Side-chain edits in a minibinder against a bacterial UBP-type domain

A tryptophan, the largest of the amino acids, lay on a strand of the target, with a second tryptophan and a methionine nearby and charged residues in the surrounding loops. This surface belonged to a bacterial UBP-type domain-containing protein, and the sequence used may represent just one domain of it.

Target sequence: MVTICTHLGEAHILTTDKDYCEACRKSGSRWVHLRLCLTCGHVGCCDSSPNRHASRHFRETGHPLARSIEPGERWIWCYADGGMAGEVPA

The binder was a helical miniprotein of 76 residues, which began as: SKKKIKKFLRRLKKALKKEKLSSNEIKFYLRFKNAMENEGFSLYKAAKEASKFLKNPDSAGRLYIIIYREYKKVFN

Computed backbone of the complex, before any changes:
């Protein structure tokens, strides 16, 4: 069995139809890549983006898990542990 | 299976030489290699353990994409 992050019990939402960073869209800002919060469905921009909304979402909510929603990517990052947490099933 | 793991790790080393790894990314690679080769870790467990050397998800994600690509070429 693949080692599983202890925070995976907080993952409730695994996919989204959103293809935009929610906060960046409101402010008219750019993003590079998108991350989906697996707890609440928030879509924020990655740490290579000017605003880093996904990391800010973690700091504001404590929600530990975000996945990449870039095409072909399924990896999950745990902000609480500072490491990879696994992959969303294909 | 150990033969395939060594083949995979040789391919991974070659692919990562193209990437100009930072000091932390080199530590990631070395920890990942040891986990796969000597500790019997699965792909994800090795990547999770090694990601402790990386400070951000973008670096971990980039390296994992390369790792998964080379793994699939050996393990299908």
């Amino acid at each position: 069995m693949v080692t599983i992050c202890t925070h995976l019990g907080e993952a409730h939402i695994l996919t989204t139809d959103k293809d935009y960073c929610e906060a960046c869209r409101k402010s008219g800002s750019r993003w590079v890549h998108l991350r989906l919060c697996l707890t609440c469905g928030h879509v924020g921009c990655c740490d290579s983006s000017p605003n880093r909304h996904a990391s800010r979402h973690f700091r504001e909510t404590g929600h530990p898990l975000a996945r990449s929603i870039e095409p072909g990517e399924r990896w999950i990052w745990c902000y609480a542990d500072g490491g990879m947490a696994g992959e969303v099933p294909a | 299976s150990k033969k395939k793991i060594k083949k995979f790790l040789r391919r991974l080393k070659k692919a990562l030489k193209k990437e100009k790894l930072s000091s932390n990314e080199i530590k990631f690679y070395l920890r990942f290699k040891n986990a796969m080769e000597n500790e019997g870790f699965s792909l994800y467990k090795a990547a999770k353990e090694a990601s402790k050397f990386l400070k951000n998800p973008d670096s971990a994600g980039r390296l994992y994409i390369i790792i998964y690509r080379e793994y699939k070429k050996v393990f299908n």

Every contact and ranking below reflects how a structure prediction model saw the interface, and none was measured in a laboratory. Each mutant was made from the best design so far, called the baseline, and compared with it. Edits always refer to the binder.

The first mutant, I65R, replaced an isoleucine on helix 4 with a long, positively charged arginine. The isoleucine had no assignable partners, because the starting design could not be placed reliably on the target. The mutant ranked worse. Its placement was also uncertain, so contacts offered no explanation.

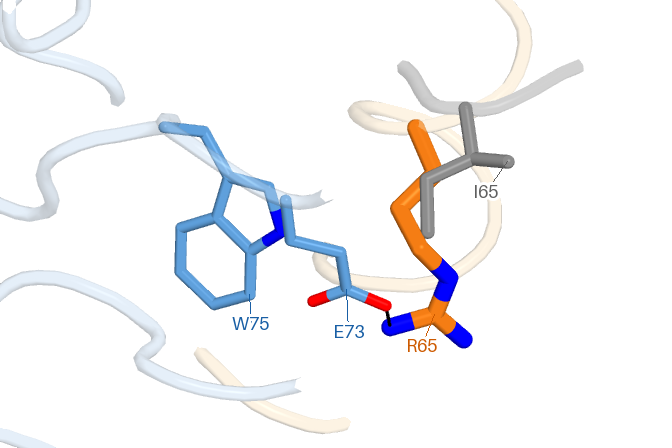
The I65R edit near target E73 and W75, with the old side chain in gray, the new one in orange and target residues in blue. Dashes in these pictures mark polar contacts in a single prediction; the text follows the consensus of the predictions, so the two can differ.

Y64T/I65A reduced two neighbouring side chains on helix 4, neither of which had defined contacts in the starting design. This pair also ranked worse and gave no dependable arrangement of the two chains. Removing hydrophobic surface may have hurt, but the effects of the two edits could not be separated.

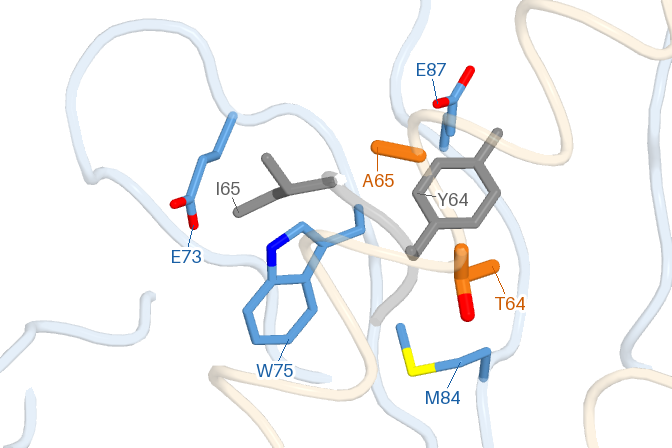
The Y64T/I65A edits, with target E73, W75, M84 and E87.

On helix 3, K48M exchanged a lysine, again without known partners, for methionine. The mutant ranked better and became the baseline. The binder now took up a defined position, in which its M48 rested against target M84 and A85. Methionine has much of the reach of lysine without the charge, which probably suited this nonpolar stretch of strand.

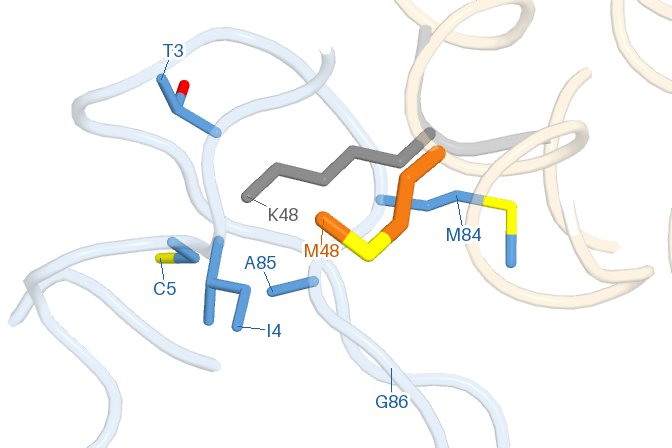
The K48M edit, with target T3, I4, M84, A85 and G86.

F41Y/G61L added a hydroxyl to a loop phenylalanine that lay against target V2, and put leucine in place of a helix 4 glycine that grazed target W75. The result ranked far worse, and the binder could no longer be placed with confidence. Glycine may have let the helix approach the tryptophan more closely than leucine could, although the tyrosine might also have been responsible.

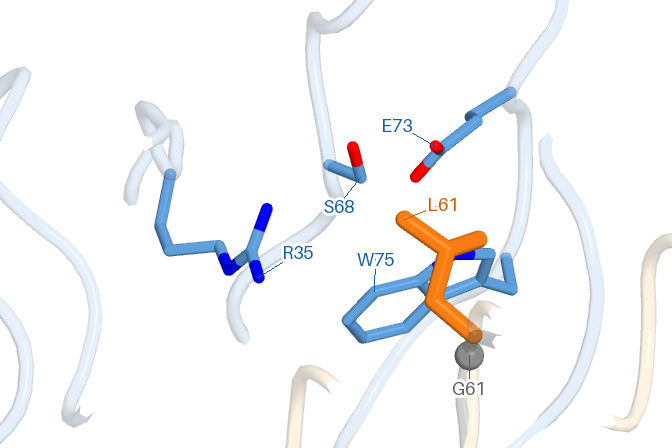
The G61L edit, laid onto the earlier design's pose, with target R35, S68, E73 and W75.

F41V changed the same loop residue alone, shrinking the side chain that met target V2. The ranking was essentially unchanged, and the baseline was kept. Valine made no consistent contact with the target, which suggested that the phenylalanine's contact contributed little.

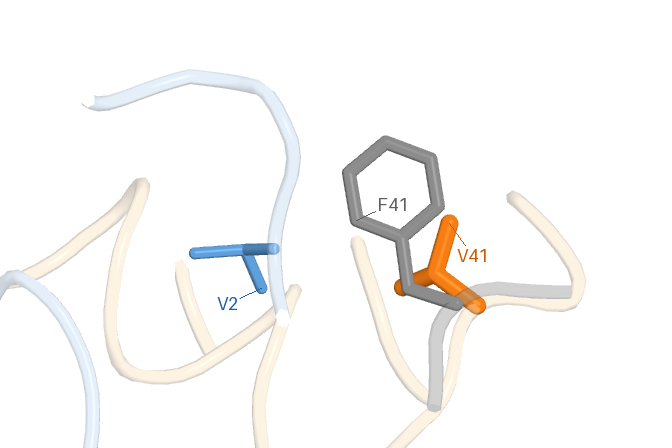
The F41V edit, with target V2.

A60F placed an aromatic ring on helix 4, where a small alanine had touched target W77 and M84. It ranked far better and was carried forward. The phenylalanine kept both partners and also reached target W75. Elsewhere, binder Y44, S51 and P57 gained contacts with target E87, G83 and Y79, respectively. The ring probably filled a hydrophobic space that alanine had left partly empty, settling both helices against the target.

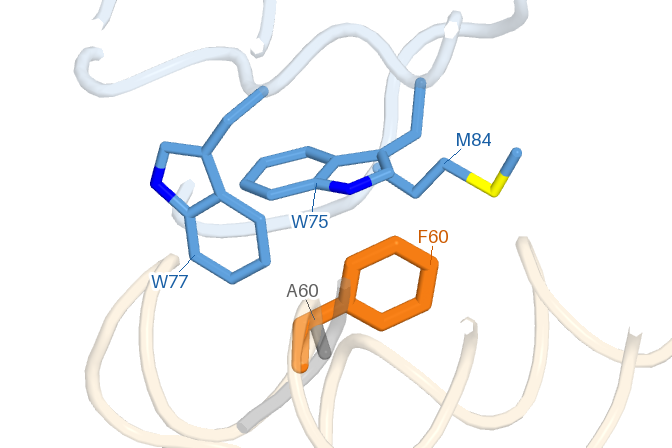
The A60F edit, with target W75, W77 and M84.

S51L/G61L introduced two leucines. Binder S51, on helix 3, had sat against target G83 and M84 and formed a hydrogen bond to the M84 backbone, while binder G61 had lightly touched target W75. The pair ranked far worse, leaving no reliable model of the complex. Leucine could not supply the serine's hydrogen bond, and added bulk at either position may have held the chains apart.

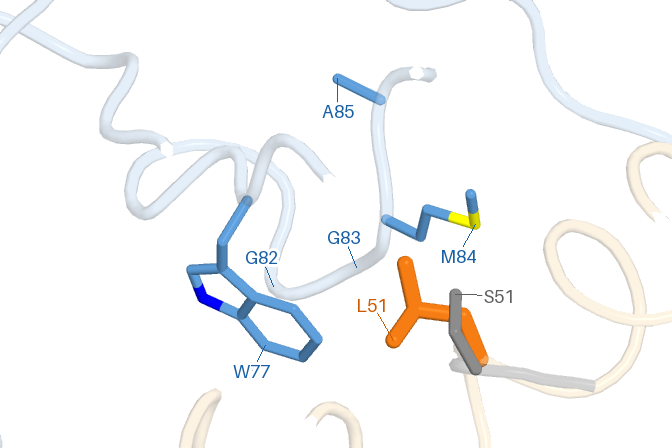
The S51L edit, laid onto the earlier design's pose, with target W77, G82, G83 and M84.

In M48V/P57Y, valine replaced the methionine that contacted target V2 and M84, and tyrosine replaced a helix 4 proline nestled against target W75, W77 and Y79. This mutant ranked far worse than the baseline, and its position on the target was uncertain. Either the shorter reach of valine or crowding by tyrosine could have accounted for the loss.

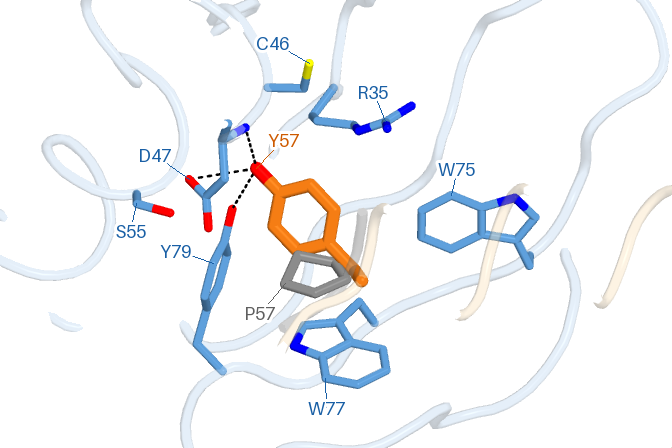
The P57Y edit of M48V/P57Y, with target R35, W75, W77 and Y79.

D58T altered a well-connected aspartate on helix 4. It had formed a salt bridge with target R35, lain against target C46 and D47, and made hydrogen bonds to target S48 and to the backbone of D47 and S48. With threonine, the design ranked far worse and lost its defined placement. A carboxylate can pair with arginine while accepting hydrogen bonds from a loop, and a neutral, branched threonine presumably could not fill both roles.

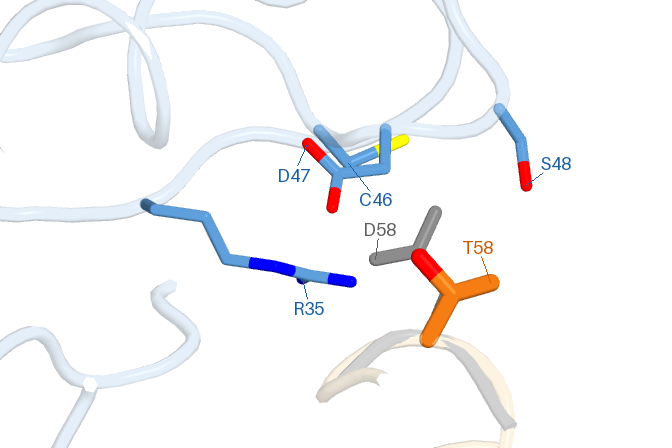
The D58T edit, laid onto the earlier design's pose, with target R35, C46, D47 and S48.

S51M/G61Y put a flexible methionine at the serine bonded to the target M84 backbone, and a tyrosine at the glycine beside target W75. The combination ranked far worse. As with the two leucines, no trustworthy pose emerged, suggesting that at least one of these positions had little room for a large side chain.

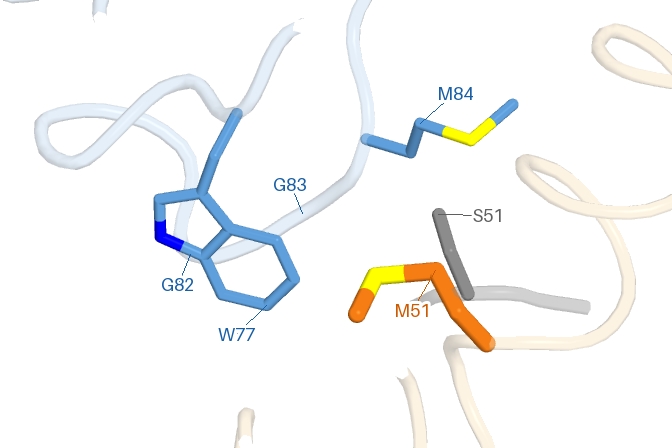
The S51M edit, with target W77, G82, G83 and M84.

M48A cut the methionine that met target V2 and M84 back to a methyl group. The mutant ranked about level with the baseline, which retained methionine. Alanine touched target I4 instead, and binder E49 lost its contact with target V2. A long side chain thus seemed dispensable here, and the earlier gain from K48M may have owed much to removing the lysine.

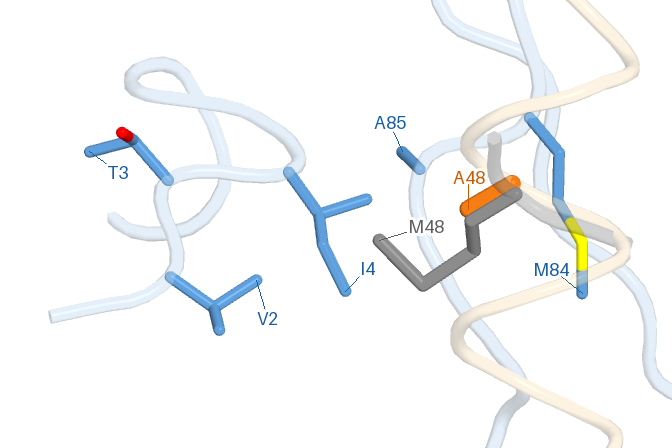
The M48A edit, with target V2, I4, M84 and A85.

P57Y was then made alone, replacing the proline that lay against target W75, W77 and Y79. It ranked far worse, with no settled position for the binder. This edit was therefore enough to produce a loss like that of M48V/P57Y, although the effect of valine remained unknown. The compact proline ring probably fitted among the aromatic residues in a way that tyrosine could not.

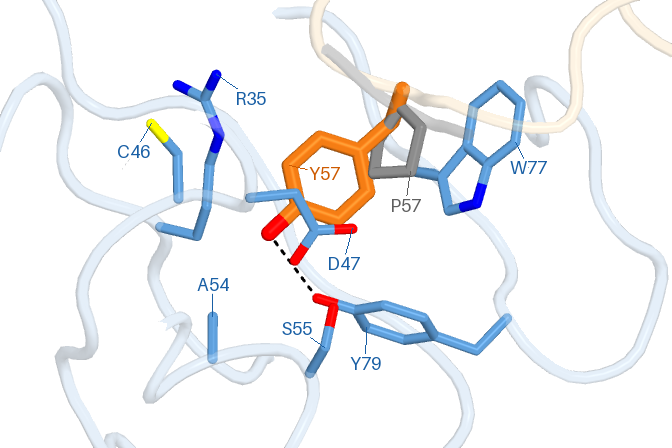
The single P57Y edit, with target R35, C46, D47, W77 and Y79.

K45E/I65R reversed the charge of a helix 3 lysine next to target V2 and introduced arginine where isoleucine had touched target E73. The pair ranked better, and both edits entered the baseline. Binder E45 still met target V2, while binder R65 formed a salt bridge with target E73. I65R alone had ranked worse in the starting design, so any benefit from arginine may have required a binder already seated on the target. The gain could equally have come from K45E.

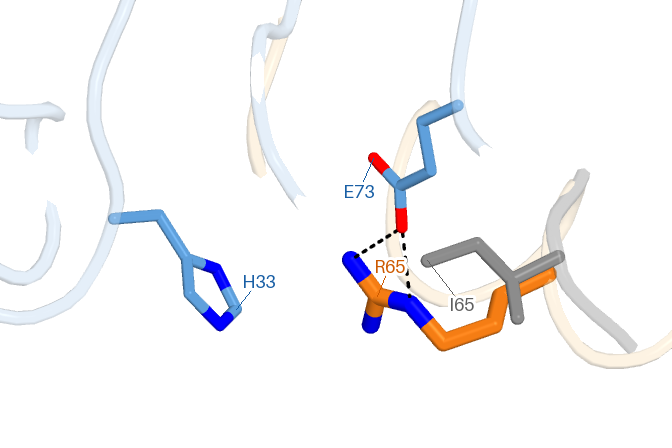
The I65R edit of K45E/I65R, with target H33 and E73.

R65K kept the positive charge but shortened the residue paired with target E73. There was no appreciable change in rank, and arginine stayed. Lysine only brushed the glutamate, so the salt bridge itself appeared not to be essential. A positive charge in the vicinity may have been sufficient, or the position may have mattered little.

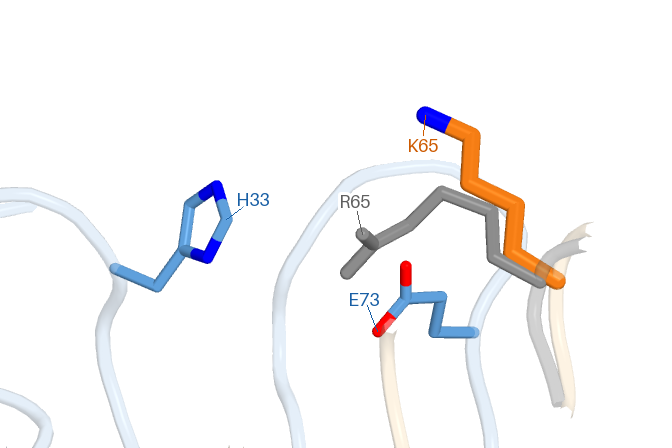
The R65K edit, with target H33 and E73.

E45T/S51A changed the glutamate beside target V2 and removed the hydroxyl from the serine bonded to the target M84 backbone. Together the edits ranked far worse. Threonine maintained the V2 contact, but alanine lacked the hydrogen bond and only skimmed target W77, G82 and M84. Binder Y64 also lost contact with target M84. These changes pointed to the missing hydroxyl as the likelier cause, though S51A was not tested alone.

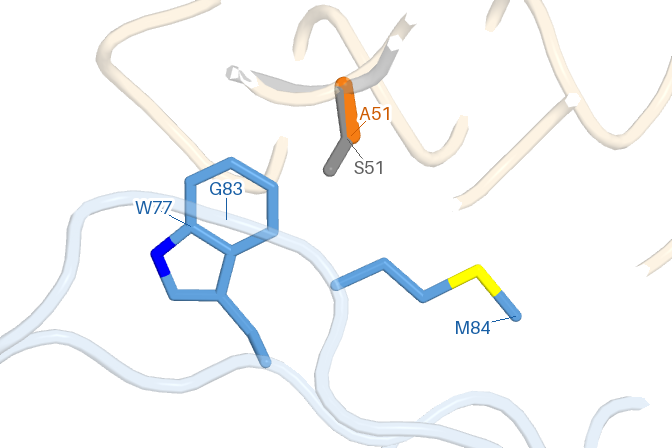
The S51A edit, with target W77, G83 and M84.

G61V gave a branched side chain to the glycine at the edge of target W75. This single edit ranked far worse, and the pose became unreliable. Glycine's value probably lay in the space it left for the target, a reading consistent with the paired mutants that had carried leucine or tyrosine here.

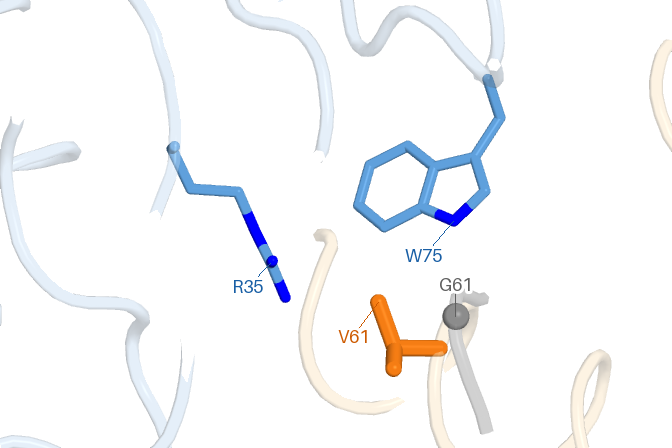
The G61V edit, with target R35 and W75.

S51N substituted another polar residue for the serine that contacted target G83 and M84. The mutant ranked far worse and could not be positioned with any certainty. Asparagine can form hydrogen bonds, but its larger amide may not have fitted so close to the strand. Taken with the other substitutions of this serine, the result suggested a need for both small size and a well-placed hydroxyl.

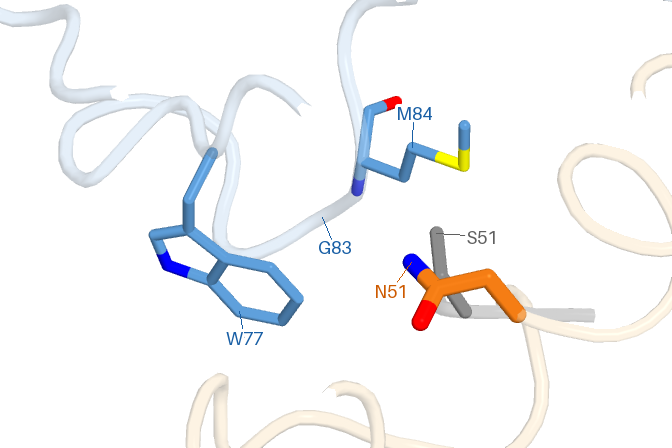
The S51N edit, with target W77, G83 and M84.

E49I put a hydrophobic residue on helix 3, where glutamate had made only glancing contact with target V2. It ranked much the same as the baseline and was not adopted. Isoleucine did lie more fully against the valine, but, as with F41V, contact with this end of the target chain seemed to count for little.

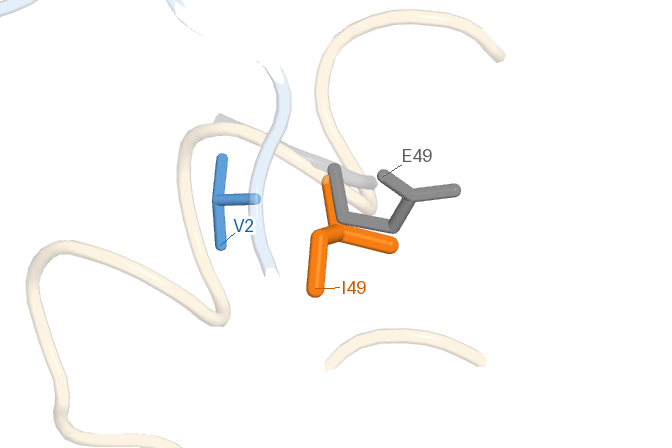
The E49I edit, with target V2.

Y44I/Y68K replaced two tyrosines, one on helix 3 that touched target E87 and one on helix 4 with no persistent target partner. The mutant ranked better and became the baseline. Binder I44 kept the E87 contact, binder K68 formed a salt bridge with that same glutamate, and binder M48 gained contact with target G86. The new charge pair may have outweighed repulsion between the lysine and nearby target R74, or the smaller isoleucine may have let helix 3 settle closer. Neither edit was isolated.

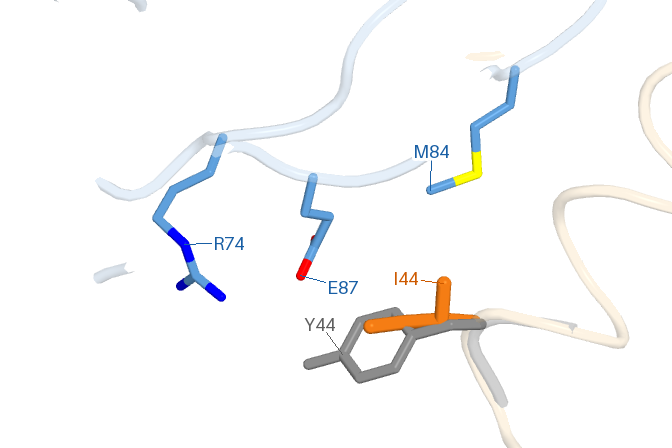
The Y44I edit, with target R74, M84 and E87.

This mutant was the best design of the series. It differed from the start by Y44I/K45E/K48M/A60F/I65R/Y68K, ranked far better than the start, and had a confidently predicted interface.

Final sequence: SKKKIKKFLRRLKKALKKEKLSSNEIKFYLRFKNAMENEGFSLIEAAMEASKFLKNPDSFGRLYRIIKREYKKVFN

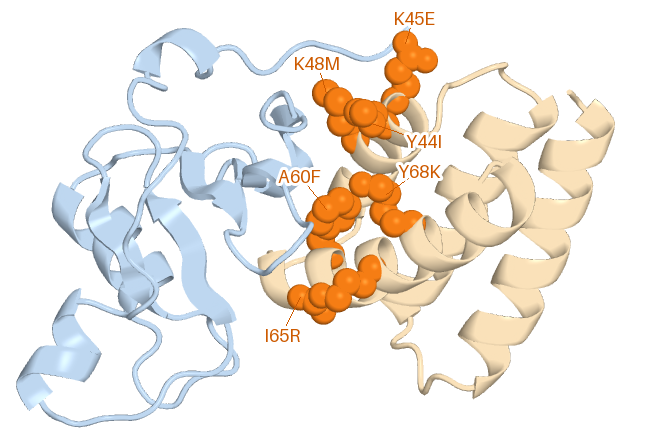
The whole final complex, with the target in pale blue, the binder in pale orange and side chains that differ from the start as orange spheres.

Overall, the predictions favored a binder that laid helices 3 and 4 closely against the target's strands. At the centre they favored an aromatic ring at binder position 60, against target W75, W77 and M84, and a compact proline at 57, against the tryptophans and target Y79. Binder Y64 also covered this patch and hydrogen-bonded to target E87, although it was never edited alone. The preferred polar anchors were an aspartate at binder position 58, for target R35 and the loop from C46 to S48, and a serine at 51, for the target M84 backbone. Binder position 61 fared best as glycine.

The margins were more tolerant. Binder position 48 accepted methionine or alanine, and methionine was preferred to lysine. Positive residues at binder positions 65 and 68, facing target E73 and E87, were favored in combination with glutamate at 45 and isoleucine at 44, respectively, whereas gaining or losing contact with target V2 made little difference. The changes to avoid, according to the predictions, were added bulk at binder positions 51, 57 and 61, loss of the carboxylate at 58 and, probably, loss of the hydroxyl at 51.